The target is a HEAT repeat domain-containing protein from Streptomyces rochei.

Target sequence: ERWPDREDAYTTVLDTARNPNTNDDTRDVAVRVLAERWPDREDAYTTVLDTARNPNTNDDTRDVAVQALGEWWSDREDAYTTVLDIARNPNTNDDTRTAAVRALGEQWPDREDTYTTVLDIARNPNAASRGFAMHVLGDRWPDRE

Starting binder sequence: RRRRRRERLWELAEAILDRYMDSGAARSPDDRLLIIIIFIYFYYAFEESVEEVEDEEGLLELFLRFAYKFEEYVARYERRRRRRRRRRHRRQ

Modelled complex:
């Protein structure tokens, strides 16, 4: 008898990713593994999407979810708009905004809204992510400024 | 035979997992879940690779790579937890 069978493994990882009472390290690994091993499962996608959208998610787990949306579900329009909204929302914490800018630059560089969003952050003197946004601009759009 | 070979590899992998489950790394239910999930992550990638390899030397190499990656990841998260505990202690 193998441990665990694939469906039991999936259920274990899914339930762990969904459980807000799981400690931060365990939950962030669960979200990462869920996306990497089961990107074709709709429940995996919606779990990661909901994790990214919930501002009460612990910072490390939320950051992993944001990156996972870009890496595994860049073809989903609501993944893009979720990450874009996170980068634009003034209440987004600095680390999560940086994760969103990274995902946008890596996975959606050809979208005009990506460019304008990253540019706006780079031009904001109060943005903690300003330096990272400037790096992403230079890396992905070297000729536009 | 491929099936018998896979059963032996599973037994070796299970022994590694059991060692960690009996260790200080698995003191809490959440820590046990962490170890299980890391095991799942690397073991299934290894199991998929084994389907394409017929010679014993290749199989051993894949297994040792799996074991190394699994143990490295567990150690990485153990160090993260120790650093987080030290920061909380110092601030209190």
């Amino acid at each position: 008898e193998r441990w665990p069978d694939r469906e039991d493994a999936y259920t274990t990882v899914l339930d762990t990713a969904r459980n807000p009472n799981t400690n931060d390290d365990t939950r962030d690994v669960a979200v990462r593994v869920l996306a990497e091993r089961w990107p074709d499962r709709e429940d995996a996608y919606t779990t990661v999407l909901d994790t990214a959208r919930n501002p009460n998610t612990n910072d490390d787990t939320r950051d992993v979810a944001v990156q996972a949306l870009g890496e595994w579900w860049s073809d989903r329009e609501d993944a893009y708009t979720t990450v874009l909204d996170i980068a634009r929302n003034p209440n987004t914490n600095d680390d999560t905004r940086t994760a969103a800018v990274r995902a946008l630059g890596e996975q959606w560089p050809d979208r005009e809204d990506t460019y304008t969003t990253v540019l706006d952050i780079a031009r904001n003197p109060n943005a903690a992510s300003r330096g990272f946004a400037m790096h992403v601009l230079g890396d992905r759009w070297p000729d536009r400024e | 035979r491929r099936r018998r070979r896979r059963e032996r590899l599973w037994e070796l992998a299970e022994a590694i997992l059991d060692r960690y489950m009996d260790s200080g790394a698995a003191r809490s239910p959440d820590d046990r879940l962490l170890i299980i999930i890391i095991f799942i992550y690397f073991y299934y990638a290894f199991e998929e690779s084994v389907e394409e390899v017929e010679d014993e030397e290749g199989l051993l190499e894949l297994f040792l790579r799996f074991a190394y990656k699994f143990e490295e990841y567990v150690a990485r998260y153990e160090r993260r937890r120790r650093r987080r505990r030290r920061r909380r202690h110092r601030r209190q």

All structures and effects on binding described here are computed predictions, not measurements.

## Candidate 1

Gain, loss or no change from D30I + I37V? A large predicted loss. On the binder's second helix, Ile30 gives up Asp30's hydrogen bonds to the target's Asn23 and Thr26. The shorter Val37 still meets the target's Val29 and Ala30 but no longer reaches Val13, Thr16 or Val33. Either edit could be responsible.

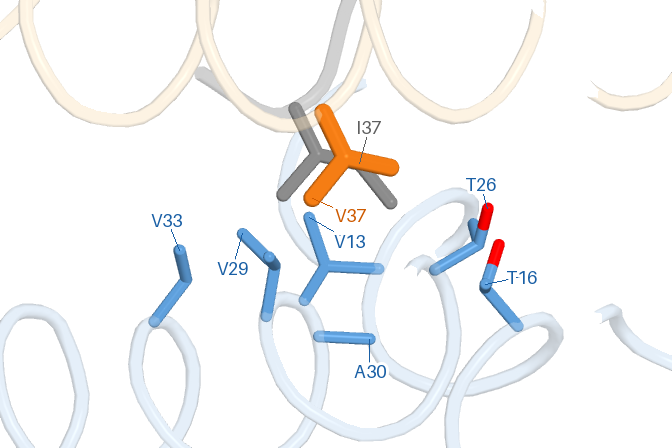
I37V beside target Val13, Val29, Ala30 and Val33, with the old side chain gray, the new one orange and target residues blue. Dashes in these pictures mark polar contacts in a single prediction; the text follows the consensus of the predictions, so the two can differ.

## Candidate 2

How does Y41D + Y77H compare with the best design so far? It is predicted to bind about as well. Asp41 trades a hydrogen bond to the target's Glu36 for salt bridges with Arg32 and Arg37, but sits near Glu36's like charge. On the third helix, His77 loses contact with the target's Asp28 and Val29. Gains and losses may cancel.

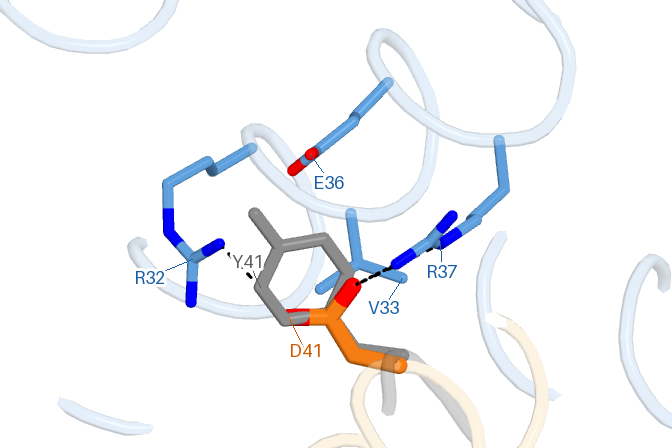
Y41D with target Arg32, Glu36 and Arg37.

## Candidate 3

Does D30E + Y44L strengthen the hold on the target? No, predicted binding stays roughly level. Glu30 keeps the negative charge but loses Asp30's hydrogen bonds. Leu44 drops the tyrosine's bond to the target's Pro4 backbone and rests against Arg6 and Trp38. Both edits may be tolerated, or one may offset the other.

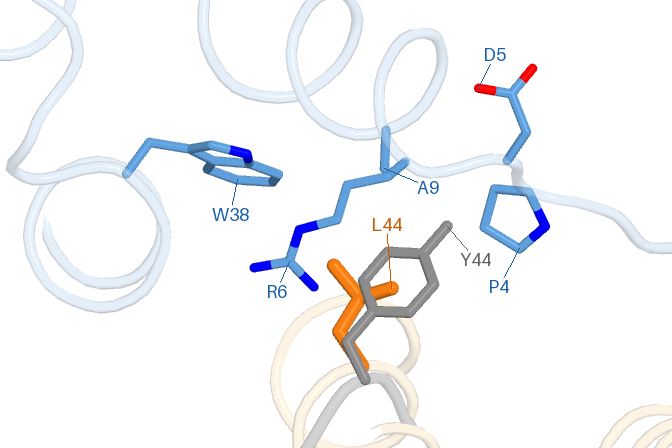
Y44L with target Pro4, Arg6 and Trp38.

## Candidate 4

Is R6E + R80M a gain, a loss or neither? A predicted loss. Binder position 6 makes no lasting contact either way. Arg80, however, forms salt bridges with the target's Asp25, Asp28 and Asp60, which uncharged methionine cannot replace, making it the likelier cause.

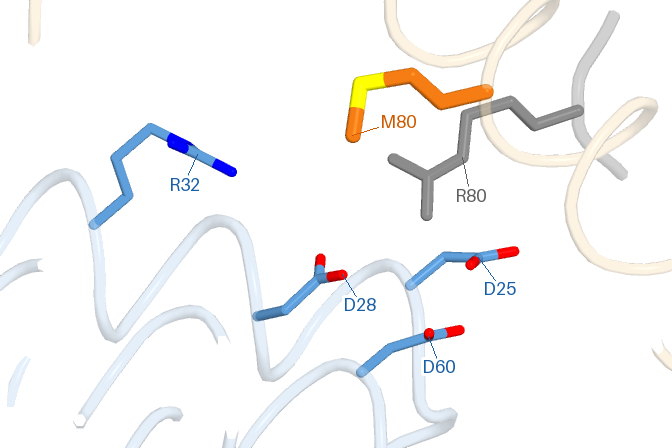
R80M with target Asp25, Asp28 and Asp60.

## Candidate 5

How does D30N + Y77D fare against the best design so far? It is expected to bind far worse, and no reliable bound structure emerges. Asn30 removes a charge near the target's Asn23, while Asp77 replaces a ring that touches the target's Asp25 and Asp28 with a like charge. Repulsion is plausible but remains a guess.

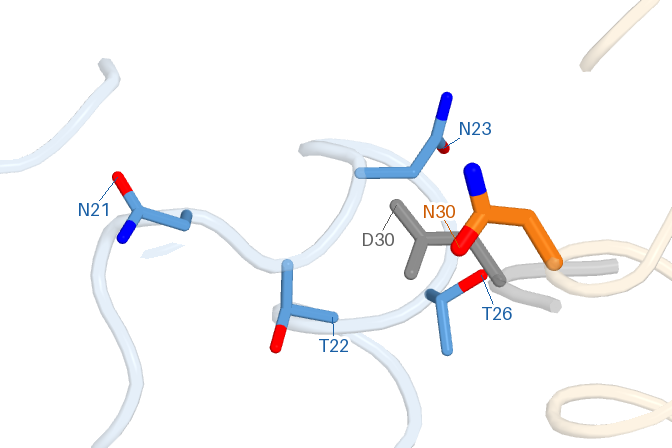
D30N with target Thr22, Asn23 and Thr26.

## Candidate 6

Does L34P tighten binding? No, predicted binding weakens. Pro34 still touches the target's Thr26 and Val29, but the binder's nearby Asp30 loses its contacts with Thr22 and Asn23. Proline lacks a backbone hydrogen-bond donor and may distort this stretch of helix.

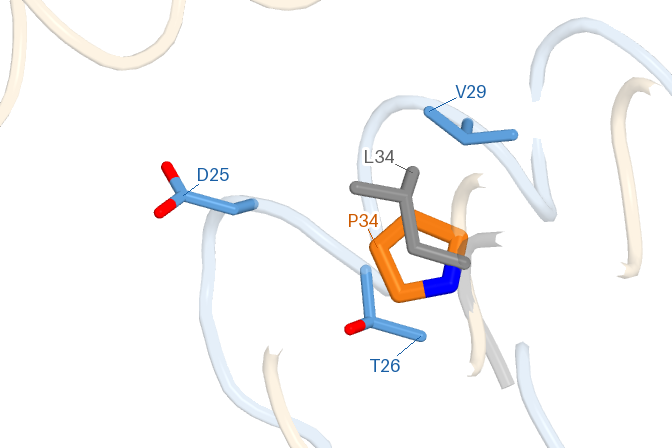
L34P with target Thr26 and Val29.

## Candidate 7

Gain, loss or no change from D30N + F39Q? A large predicted loss, with no dependable bound structure. The binder's Phe39 has no stable target contact to lose, though it may support the fold. Both candidates carrying Asn30 fare badly, which casts suspicion on that edit without isolating it.

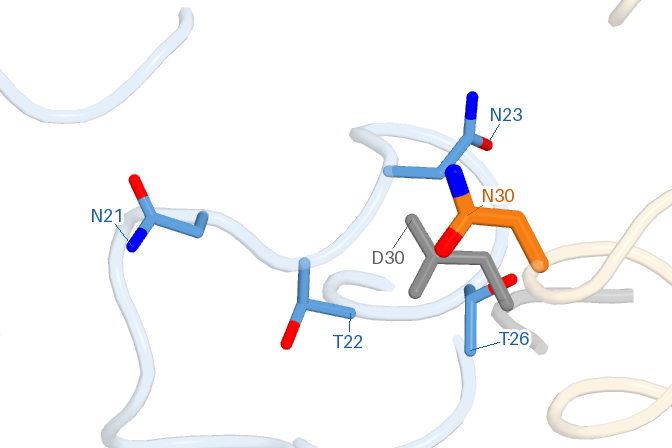
D30N with target Asn21, Thr22, Asn23 and Thr26.

## Candidate 8

How does Y43G + Y44I compare with the best design so far? It is predicted to bind better, and both edits are carried forward. Tyr43 has no consistent target contact, and Gly43 only grazes the target's Trp3. Ile44 leaves the target's Pro4 and Ala9, keeps Arg6 and adds Arg37 and Trp38. A compact hydrophobic side chain may fit better here, though removing the neighboring ring could matter too.

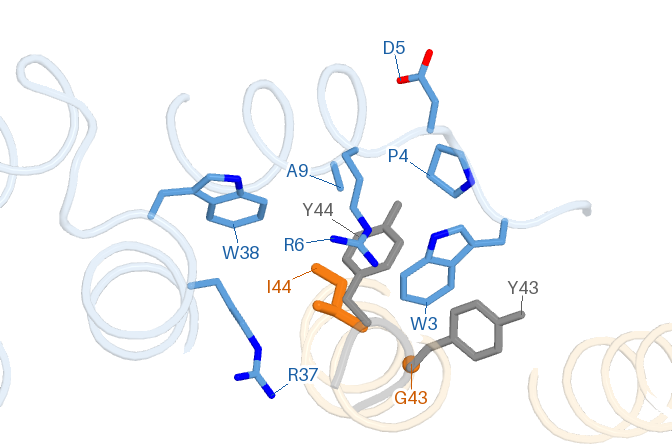
Y43G + Y44I with target Trp3, Arg6, Arg37 and Trp38.

## Candidate 9

Does R80T strengthen the binder's grip? No, it is predicted to loosen it. Short, neutral Thr80 loses the salt bridges to the target's Asp25, Asp28 and Asp60. The binder's Arg84 picks up Asp28, apparently without making up the difference. This lone edit suggests the acidic patch needs a long, positive side chain at 80.

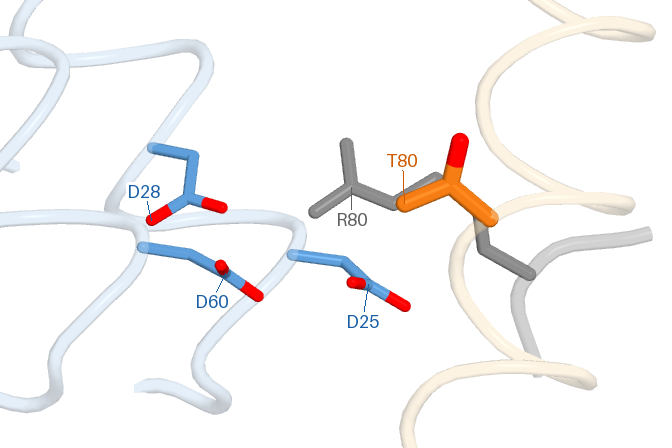
R80T with target Asp25, Asp28 and Asp60.

## Candidate 10

Is A45M a gain, a loss or neither? A predicted loss. Alanine and methionine both merely brush the target's Arg37, so the contacts do not explain the drop.

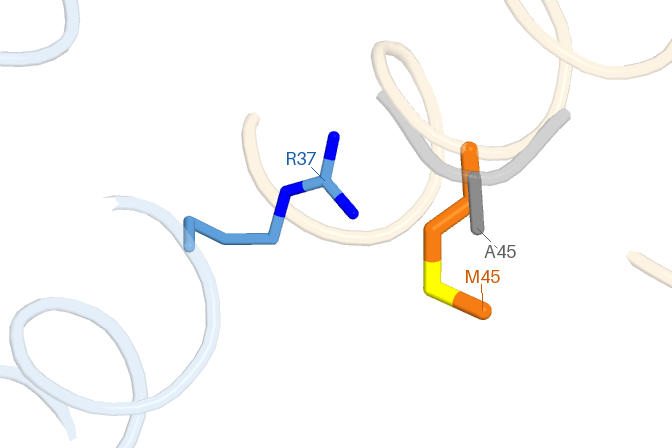
A45M with target Arg37.

## Candidate 11

How does D18V + I38F measure up to the best design so far? Its modelled binding is far weaker. Binder position 18 stays clear of the target. Phe38 presses on the target's Val29, which Ile38 only skims, while the binder's Ile37 and Tyr77 both lose that valine. The ring may crowd them out, though D18V could contribute.

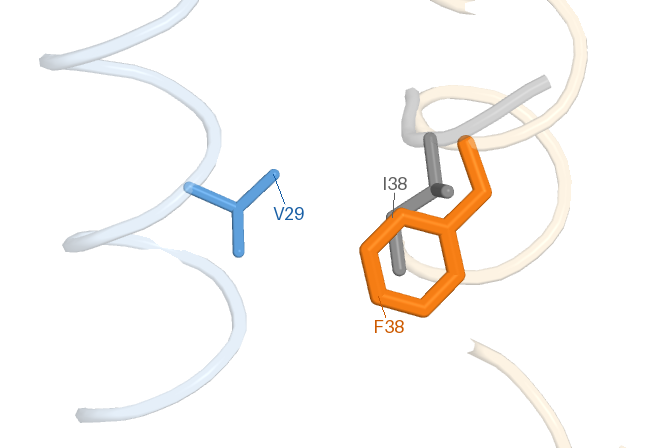
I38F with target Val29.

## Candidate 12

Does W10M + I44Q improve the hold on the target? No, predicted binding weakens. On the first helix, Met10 keeps the target's Trp3 but loses Arg2. Gln44 exchanges packing against the target's Arg6, Arg37 and Trp38 for a hydrogen bond to Arg37. Lost nonpolar contact at either position could explain the result.

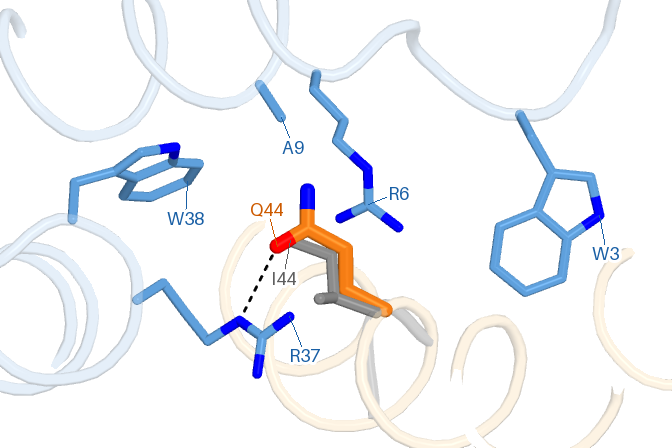
I44Q with target Arg6, Arg37 and Trp38.

## Candidate 13

Gain, loss or no change from Y41H? A predicted gain, and the edit is kept. His41 still lies against the target's Val33 and Glu36 and retains its backbone hydrogen bond to Arg37. Its side chain now bonds to Arg37 instead of Glu36. The smaller ring may offer a better polar fit while preserving the packing.

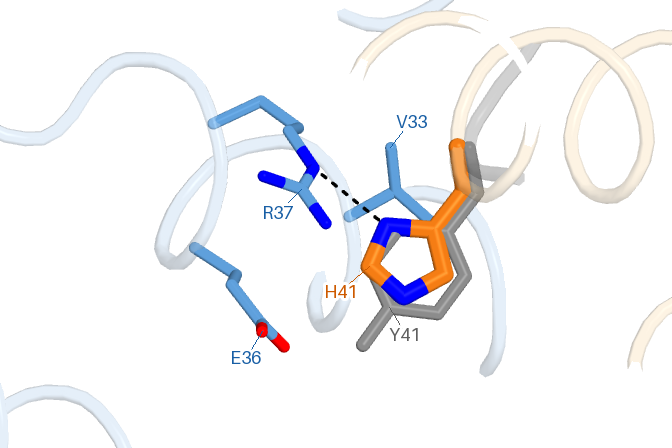
Y41H with target Val33, Glu36 and Arg37.

## Candidate 14

How does D30P + R80V compare with the best design so far? It is predicted to bind worse. Pro30 keeps the backbone bond to the target's Thr26 but loses the bond to Asn23 and the contact with Thr22. Val80 forfeits the salt bridges to the target's aspartates, echoing the other replacements of Arg80, although the proline may share the blame.

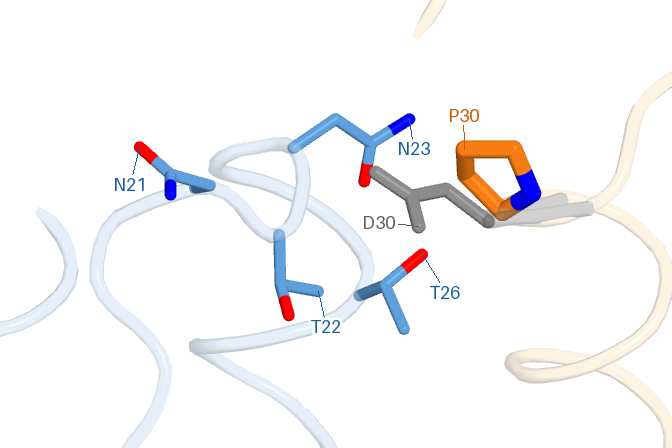
D30P with target Thr22, Asn23 and Thr26.

## Candidate 15

Does A45S strengthen binding? No, predicted binding is about the same. Like alanine, Ser45 makes only glancing contact with the target's Arg37. Considered alongside methionine, this suggests the position prefers a small side chain.

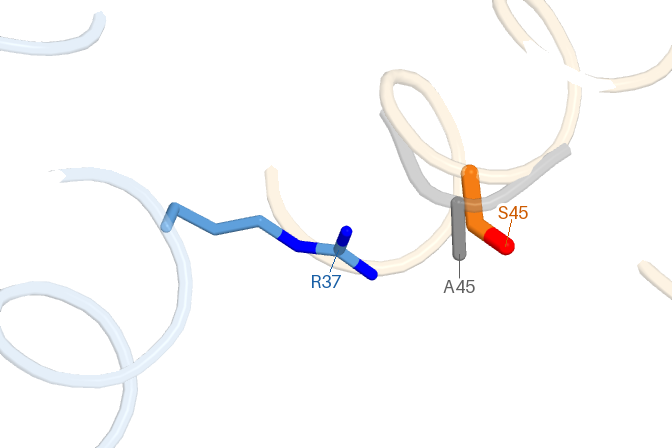
A45S with target Arg37.

## Candidate 16

Is E47I a gain, a loss or neither? Neither, by prediction. Ile47 gives up a salt bridge with the target's Arg6 and finds no new partner. That bridge appears dispensable, perhaps because the binder's Glu48 also pairs with Arg6.

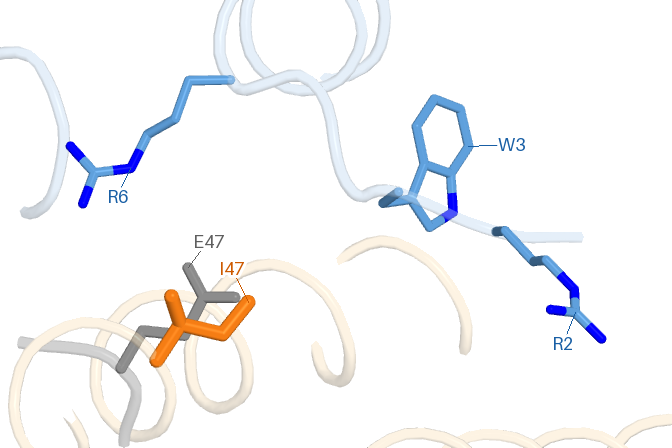
E47I with target Arg2, Trp3 and Arg6.

## Candidate 17

How does W10R + E14V fare against the best design so far? It is expected to bind better, and both edits are retained. Arg10 touches the target's Trp3, as the tryptophan does. Unlike Glu14, Val14 settles against the target's Glu1, Arg2 and Trp3, while the binder's Leu17 and Asp18 gain contact with Glu1. Swapping an acid for a small hydrophobe may let this end of the target lie along the first helix, though neither edit is tested alone.

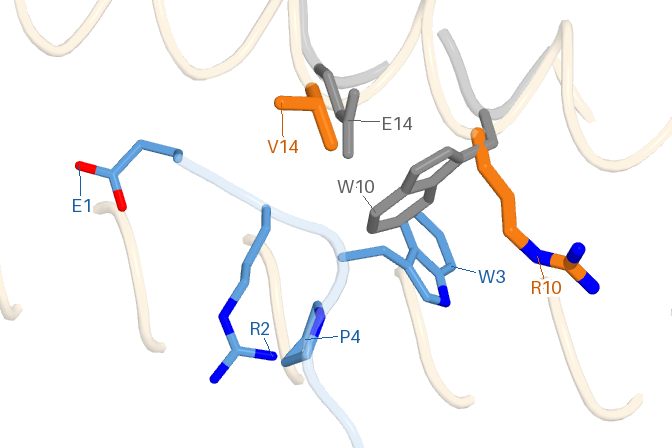
W10R + E14V with target Glu1, Arg2 and Trp3.

## Candidate 18

Does D18E + M21A tighten the hold on the target? No, predicted binding weakens. Glu18 still touches the target's Glu1 but loses Asp18's hydrogen bond to its backbone, and Ala21 lacks Met21's reach to the same residue. The binder's third helix also loses some polar contacts, so the cause may extend beyond the edited sites.

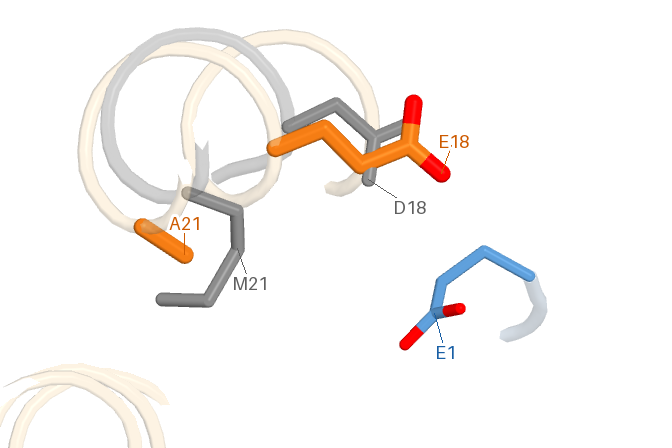
D18E + M21A with target Glu1.

## What the predictions favor

The best design overall is candidate 17, which carries W10R + E14V + Y41H + Y43G + Y44I. It is predicted to bind far better than the starting binder, with a confidently modelled interface.

Final sequence: RRRRRRERLRELAVAILDRYMDSGAARSPDDRLLIIIIFIHFGIAFEESVEEVEDEEGLLELFLRFAYKFEEYVARYERRRRRRRRRRHRRQ

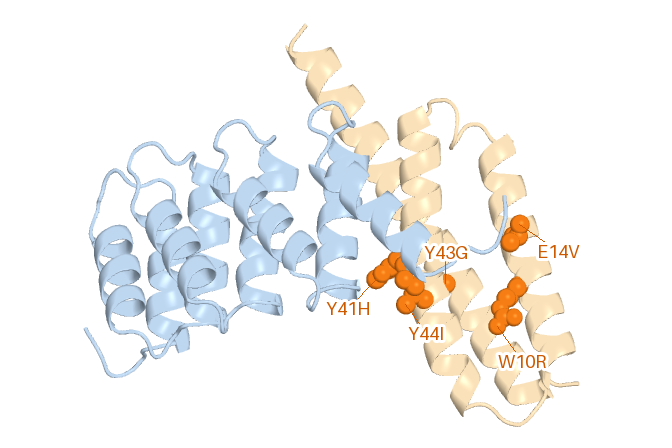
The final complex, with the target pale blue, the binder pale orange and side chains that differ from the start as orange spheres.

The predictions favor a hydrophobic center on the binder's second helix, where Leu34, Ile37 and Ile40 cover the target surface around Val13, Thr26 and Val29. Further along, histidine suits position 41 beside the target's Glu36 and Arg37. Isoleucine at 44, paired with Gly43, fits against the target's Arg6 and Trp38. Aspartate is the safest choice at 30, although glutamate is tolerated alongside Leu44.

On the third helix, Arg80 supplies the positive charge that the target's Asp25, Asp28 and Asp60 appear to need, supported by the binder's Arg84 and Tyr77. On the first, the favored arrangement places Arg10, Val14, Asp18 and Met21 along the target's first three residues.

The clearest things to avoid are a neutral side chain at 80, proline at 34 and a long side chain at 45. Paired edits also argue, less firmly, against asparagine at 30, a shorter side chain at 37, an aromatic ring at 38 and glutamine at 44.